Changing a nanobody against a Bacillaceae phosphohexomutase

The surface this nanobody covers is mostly beta strand, with one short loop, on a phosphohexomutase from Bacillaceae. All the structures and binding effects we discuss are computed, and none is measured.

Target sequence: MYKWDVKGKAVFSFNEQYLLLSVIKGDGILVHSGEQYSLKKGTHLIIPVGLGEFEVDGDCELMVVSHP

Starting nanobody: QVQLQESGGGTVQPGGSLKLSCSAAPEIDVRYYDMGWFRQAPGQEREFVAGIIRNTGRTYYADSVKGRFTISRDNAMNAVYLQMNSVKAEDTAVYYCAASRDINILNRAEGMDYWGQGTQVTVSS

The two are predicted to dock like this:
């Protein structure tokens, strides 16, 4: 389990696991392959296996759990 | 037991070019690790320069170097490179190679698991 503080653009990369992402505080956008997803406090996302990487642009705190 | 080894640093004139190399130990297979270059000038924090994503090879650059620097990866040599063109005085720094296997934030130092010892680049007239 990780807590990440994002200010500005952050490029997240992960391997063969899916991620459970929760926005604890703040807001931003998640960008992958030109698609944008709103992030705000209380947002919960499942990032599927094989996505590879995504960008978050904002001012937010994220809780991230990887599942093998 | 050096996991990442940088080379190619030195003195270069403004507007000149320099190529940095990072050789990875066999346990850091550059195909399956995010690889990056960071730099640190005296009195400053280590800052992101360029990165290359595992598998796909997609590249990312700090705005300050975009269009001037190019990161590349050589899977056969298990190495990554930083081609520095049109260098400026503000590019003077110690340059570090870095790598991460797991969940990572490519453009932030705290996302990296392995670091080289650094190579000095000095841009001076």
């Amino acid at each position: 389990m990780y807590k990440w503080d994002v200010k500005g653009k952050a490029v997240f990369s992960f391997n063969e696991q899916y991620l459970l992402l929760s926005v604890i505080k703040g807001d931003g956008i998640l960008v992958h392959s030109g698609e944008q997803y709103s992030l705000k406090k209380g947002t919960h996302l499942i990032i599927p296996v094989g996505l590879g990487e995504f960008e978050v642009d904002g001012d937010c705190e994220l809780m991230v759990v990887s599942h093998p | 037991q050096v996991q990442l080894q940088e080379s190619g640093g030195g003195t270069v004139q403004p507007g000149g070019s320099l190529k940095l190399s990072c050789s990875a130990a066999p346990e850091i297979d550059v195909r399956y690790y995010d690889m990056g270059w960071f730099r640190q000038a005296p009195g400053q924090e280590r800052e992101f320069v360029a990165g290359i994503i595992r598998n796909t090879g997609r590249t990312y650059y700090a705005d300050s170097v975009k269009g001037r620097f190019t990161i590349s990866r050589d899977n056969a040599m298990n190495a990554v490179y930083l081609q520095m063109n049109s260098v400026k005085a503000e590019d003077t720094a110690v340059y570090y190679c870095a790598a991460s296997r797991d969940i990572n934030i490519l453009n932030r130092a705290e996302g990296m698991d392995y670091w080289g010892q650094g190579t000095q680049v000095t841009v001076s007239s």

On the target, the site takes in strand residues between Y2 and S13, loop residues F14, N15 and Q17, and further strand residues L19, E53, E55 and S66. Numbering is sequential along each chain, with no antibody scheme. Every change is in the nanobody, and each candidate is compared with the parent sequence, the best design up to that point.

1. We begin with R54P+R108W, in CDR2 and CDR3. The starting design has no reliable pose, so neither arginine has known contacts. The candidate is expected to be a weaker binder. It also lacks a settled pose, leaving no structural explanation, and we drop it.

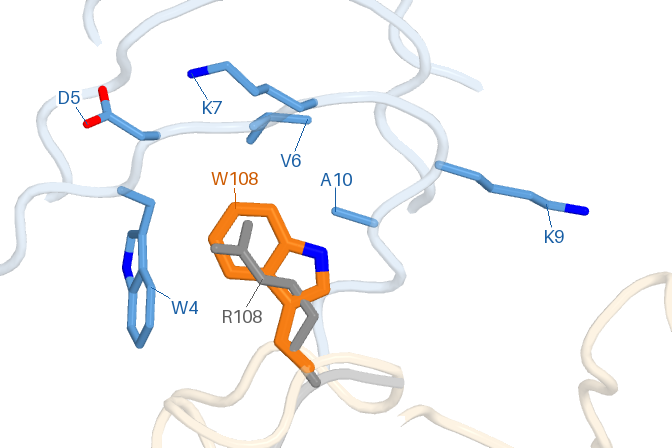
R108W is shown near target W4, V6 and K7, with the old side chain gray, the new one orange and target residues blue. Each close-up shows one of several predicted models, with close polar atoms joined by dashes; a bond that most other predictions lack is treated as absent in the text.

2. I103V+G111S changes two CDR3 residues, again with no contacts to go on. This pair is expected to enhance affinity and becomes the parent sequence. A pose now emerges, with V103 against target Y2, W4 and F14, while S111 has no consistent partner. Valine may suit that aromatic patch, and serine may stiffen the loop, but we cannot divide the credit.

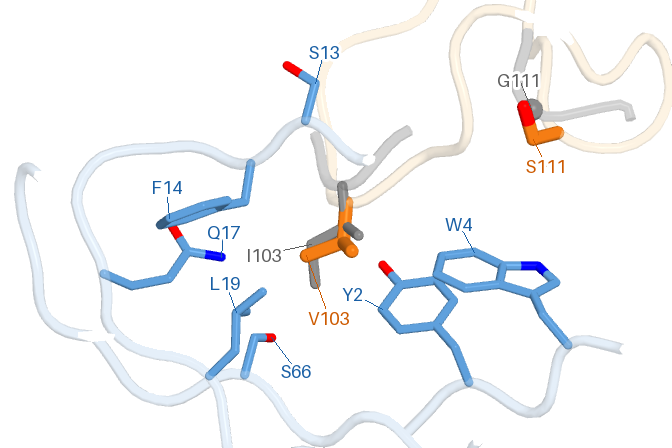
I103V+G111S is shown with target Y2, W4 and F14.

3. In CDR3, D102 grazes target Y2, S13, F14 and N15, and N104 pairs backbone to backbone with target S13. With D102N+N104A, we expect a weaker binder. A104 keeps the pairing, N102 only brushes S13, and S111 gains target W4. However, R54 loses its hydrogen bond to target S13 and Y60 leaves target E53, suggesting that CDR2 is displaced. The parent sequence stays.

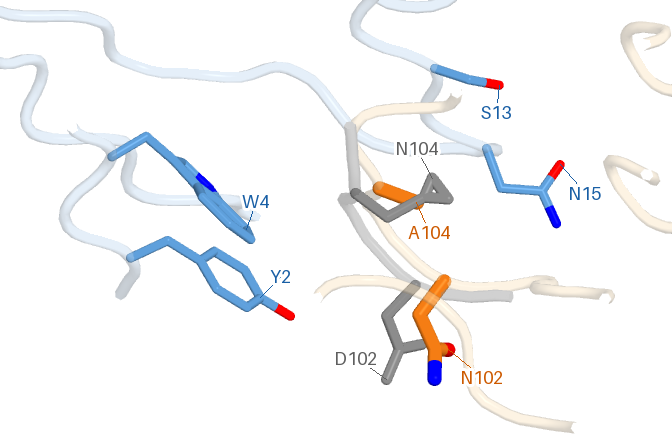
D102N+N104A is shown with target Y2, S13 and N15.

4. Next comes L106G+R108Q in CDR3. L106 packs against target V11 and shares a backbone hydrogen bond with it, while R108 bonds to the backbone of target K7 and K9. The changes are expected to reduce affinity sharply. No dependable pose remains. Glycine may loosen the strand pairing, and glutamine may fall short of arginine's reach; we keep neither.

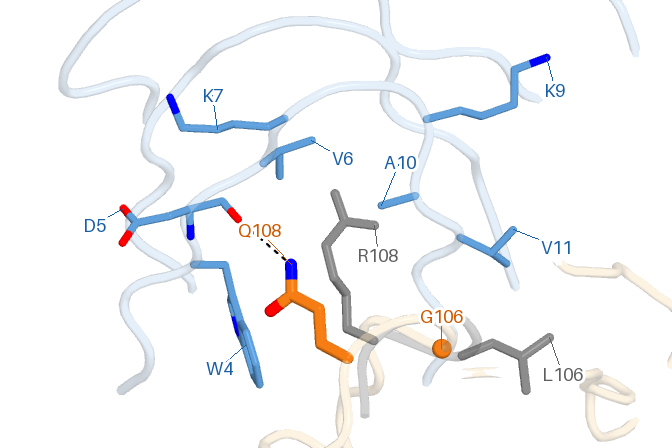
L106G+R108Q is shown with target K7, K9 and V11.

5. D34S changes a CDR1 aspartate that hydrogen bonds to target S13. A weaker binder is expected, and D34 stays. Serine still makes the bond, but R58 and Y60 stop packing against target E53. Perhaps the aspartate helps position CDR2, although the local contacts do not explain the loss.

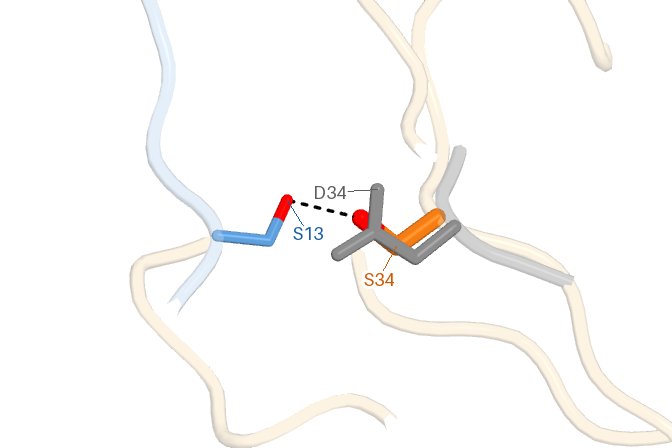
D34S is shown beside target S13.

6. R108Y replaces the arginine that bonds to the backbone of target K7 and K9. The candidate is expected to be a stronger binder, and we carry it forward. Y108 keeps a bond to the K7 backbone and lies against target V6 and A10. S111 gains target W4, though CDR2 gives up some contact with target E53. Tyrosine probably helps by covering a nonpolar patch while still donating a hydrogen bond, and it removes a positive charge near target lysines.

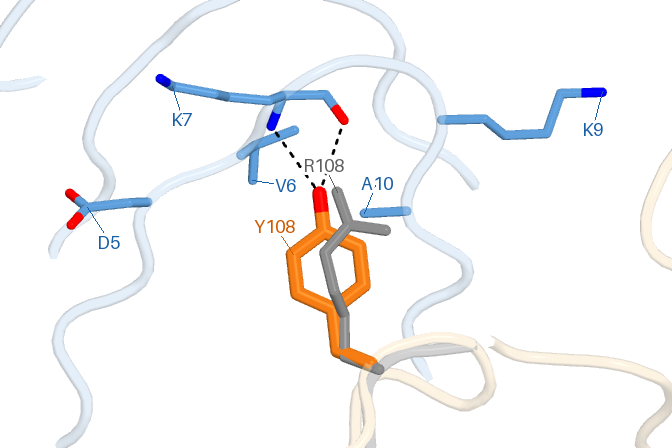
R108Y is shown with target V6, K7, K9 and A10.

7. L106K+E110I alters the leucine that pairs with and rests on target V11, plus a CDR3 glutamate that skims target W4. We expect a much weaker binder and discard it. The model finds no convincing pose. A charged lysine plausibly suits V11 poorly, but E110I may contribute too.

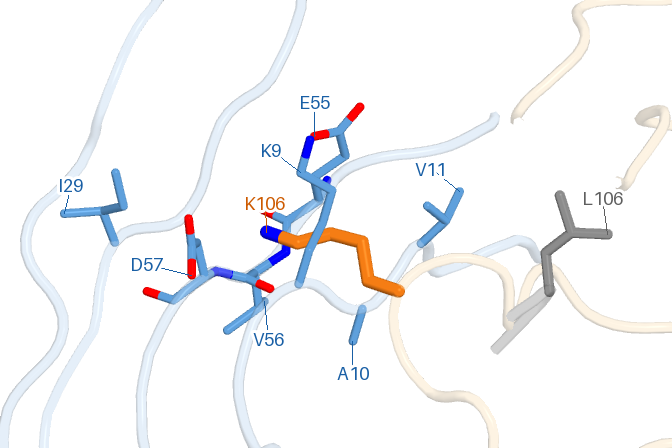
L106K, laid onto the earlier design's pose, is shown with target K9, V11 and E55.

8. Now consider D102V+I105L. D102 lightly touches target Y2 and S13, while I105, also in CDR3, sits against target W4, A10 and F12. Affinity is expected to fall steeply, so the parent sequence stands. V102 remains peripheral, and L105 keeps W4 and F12 but misses A10. R54 also loses its bond to target N15, and Y108 leaves target V6. Leucine's different branching may shift the loop, though neither change is isolated.

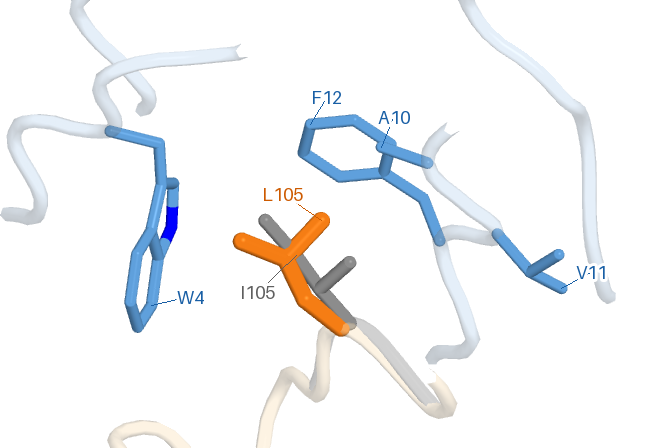
I105L is shown with target W4, A10 and F12.

9. D102N alone removes the charge from the residue that brushes target Y2 and S13. Expected affinity is essentially unchanged, and we retain D102. Asparagine makes the same light contacts, and V103 picks up target L19. The charge seems dispensable, which points toward N104A in candidate 3, although that had a different parent sequence.

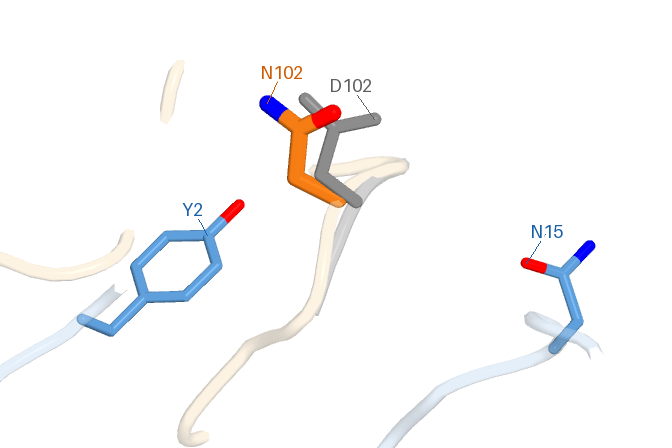
D102N is shown with target Y2 and N15.

10. In R54P+V103I, the arginine being replaced hydrogen bonds to target S13 and N15 and packs against N15; the valine rests on target Y2. This candidate is expected to be a far weaker binder and is set aside. I103 reaches target L19 and S66 as well as Y2, but P54 has no stable contact. Losing arginine's bonds is a likely cause, though the larger residue at 103 could also matter.

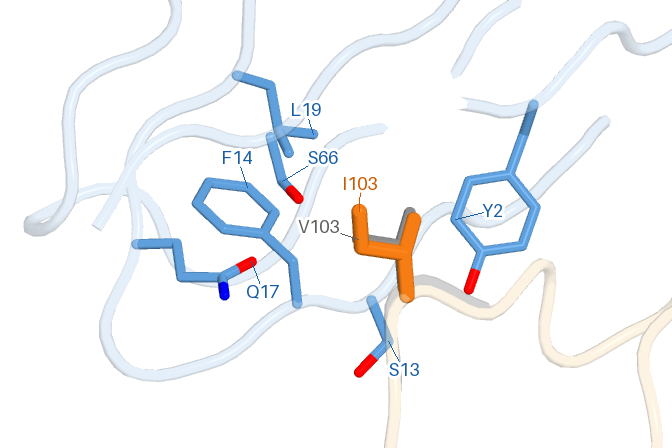
V103I is shown with target Y2, L19 and S66.

11. D102N+I105H combines a change beside target Y2 and S13 with one at the isoleucine against target W4, A10 and F12. A large reduction in affinity is expected, and we reject the pair. No reliable pose survives. Since D102N alone is neutral in this parent sequence, histidine is the likely cause: its polar ring probably fits this hydrophobic patch badly.

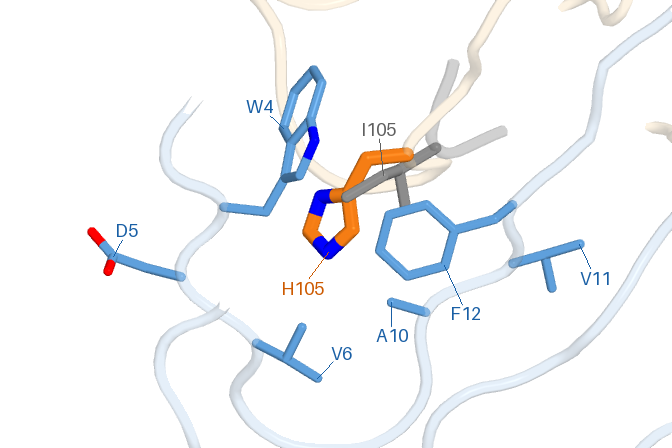
I105H is shown with target W4, A10 and F12.

12. R101L+S111D involves a CDR3 arginine whose backbone bonds to target N15 and the serine lying against target W4. The result is expected to bind much more weakly, so neither change is kept. D111 bonds to W4, and V103 adds target W4 and F14, but L101 makes no lasting contact. R54 loses its N15 bond too, and Y108 loses target V6. The gains apparently cannot offset the loosening around N15.

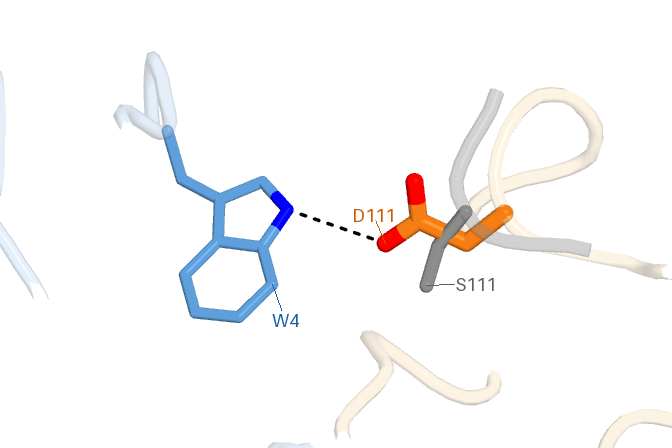
S111D is shown beside target W4.

13. With R58H+R101N, we change a CDR2 arginine that only grazes target E53 and the arginine whose backbone bonds to target N15. These changes are expected to enhance affinity, giving a new parent sequence. H58 both packs against and hydrogen bonds to E53, while N101 preserves the backbone bond. Nanobody I53 and Y60 regain contacts with target E53, and D102 bonds to target Y2. The compact histidine may let CDR2 sit closer, but R101N could share the credit.

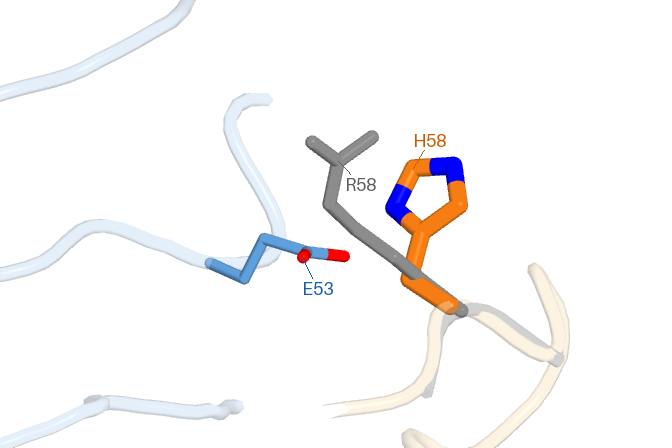
R58H is shown beside target E53.

14. R54L+Y60L changes two CDR2 residues. R54 bonds to target S13 and N15 and lies against target F14; Y60 covers target V11 and E55 and bonds to target E53. We expect a far weaker binder and keep both originals. L54 only packs against N15, and L60 only against V11. N101 loses its N15 bond and L106 its V11 packing, although V103 gains target F14 and L19. Leucine side chains cannot hydrogen bond, which probably costs CDR2 its hold.

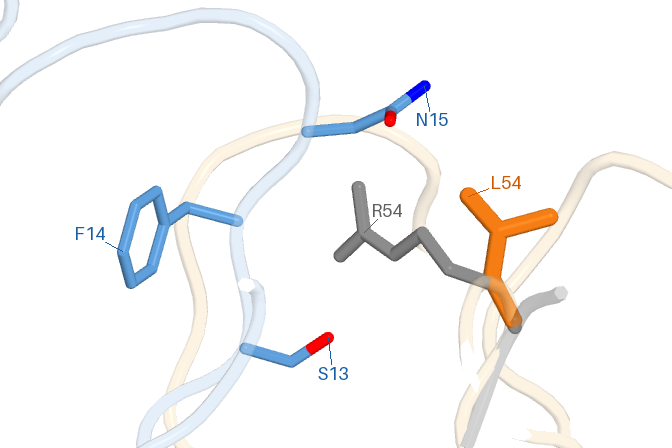
R54L is shown with target S13, F14 and N15.

15. Y108D replaces the ring that covers target V6 and A10 and bonds to the K7 backbone. It is expected to reduce affinity, so tyrosine stays. D108 finds no steady partner, and V103 takes over target W4 from S111. Despite the nearby target lysines, a short acid seems to lack the reach and nonpolar surface needed here.

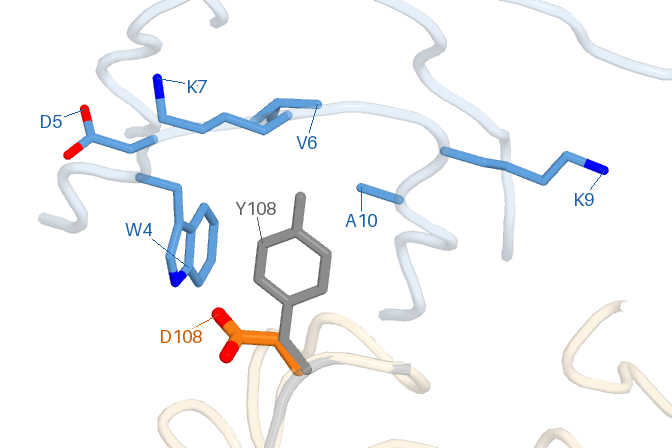
Y108D is shown with target V6, K7, K9 and A10.

16. V103F+S111K enlarges the residues resting on target Y2 and W4, respectively. The candidate is expected to be a weaker binder and is not adopted. F103 spreads across target Y2, W4, F12, F14 and V64, and K111 stays on W4. Meanwhile R54 leaves target F14, D102 loses its bond to target Y2, and Y108 leaves target V6. Extra bulk may gain local contact while pushing other residues out of place.

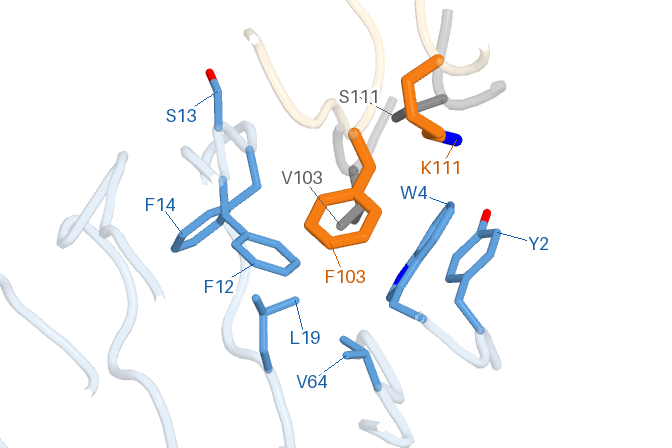
V103F+S111K is shown with target Y2, W4, F12, F14 and V64.

17. I105V shortens the side chain against target W4, A10 and F12. We expect about the same affinity, and I105 remains. Valine reaches all those partners, though Y108 slips off target V6. Both residues branch at the beta carbon, a shape that favors strands and may explain why valine is tolerated.

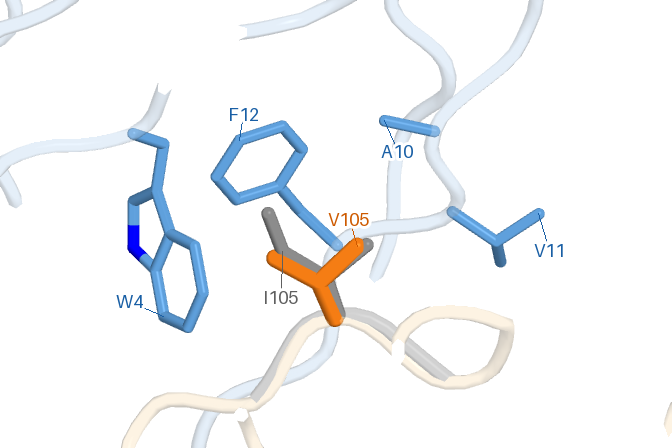
I105V is shown with target W4, A10 and F12.

18. N104L+E110R changes the asparagine paired by its backbone with target S13 and the glutamate skimming target W4. Together they are expected to reduce affinity greatly, and we drop them. L104 keeps the pairing, while R110 packs against W4 and bonds to the backbone of target K3. Only Y108's contact with target V6 is lost elsewhere, so the contacts hardly explain so large a drop.

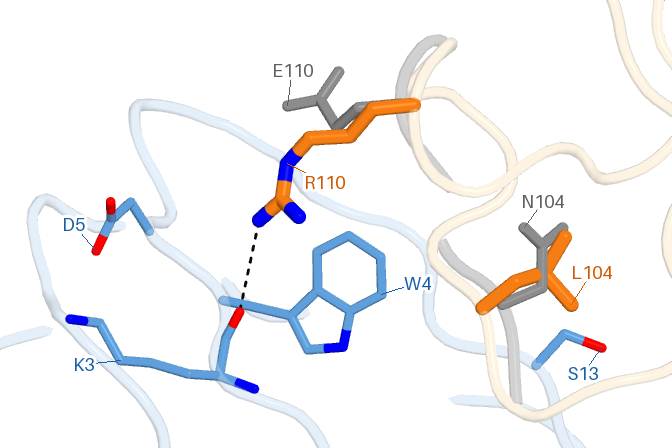
N104L+E110R is shown with target K3, W4 and S13.

19. V103T+Y108F alters the valine on target Y2 and the tyrosine that covers target V6 and A10 and bonds to the K7 backbone. A much weaker binder is expected, and the parent sequence is retained. Both new residues keep their packing, but F108 lacks the hydroxyl and loses the bond. That loss, or polar threonine in an aromatic patch, could be responsible.

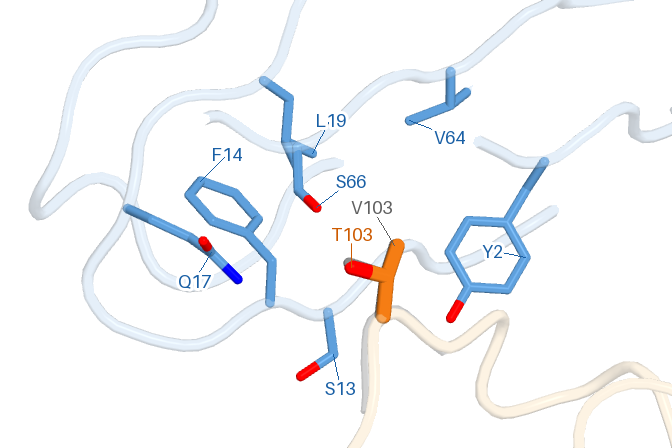
V103T is shown with target Y2, F14 and L19.

The best design overall is candidate 13, carrying R58H+R101N+I103V+R108Y+G111S. It is expected to be a far stronger binder than the start, with moderate confidence in its modelled interface.

Final nanobody: QVQLQESGGGTVQPGGSLKLSCSAAPEIDVRYYDMGWFRQAPGQEREFVAGIIRNTGHTYYADSVKGRFTISRDNAMNAVYLQMNSVKAEDTAVYYCAASNDVNILNYAESMDYWGQGTQVTVSS

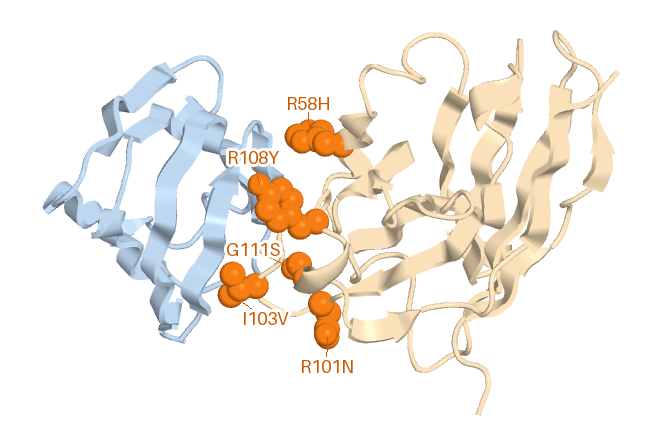
The final complex shows the target in pale blue and the nanobody in pale orange, with side chains that differ from the start as orange spheres.

So what does this target want? The predictions favor a CDR3 that runs alongside the target's strand, with backbone bonds from N104 to target S13 and from L106 to target V11, supported by N107 bonding to the backbone of target K9 and V11. They favor isoleucine or valine at 105 against target W4, A10 and F12, and tyrosine at 108 to cover target V6 and A10 while bonding to the K7 backbone. Small residues at 103 and 111 against target Y2 and W4, and leucine at 106, also fare best, though that evidence comes from paired changes.

Around this core, the predictions favor hydrogen bonding groups: D34 and R54 toward target S13, R54 and the N101 backbone toward target N15, and T56, H58 and Y60 around target E53. Position 102 accepts aspartate or asparagine.

They argue against histidine at 105, aspartate at 108 and serine at 34. More tentatively, they discourage glycine or lysine at 106, replacing N104, extra bulk at 103 and 111, and stripping the polar groups from 54 and 60. Added contacts alone are a poor guide, since several candidates gain them and are still expected to be weaker binders.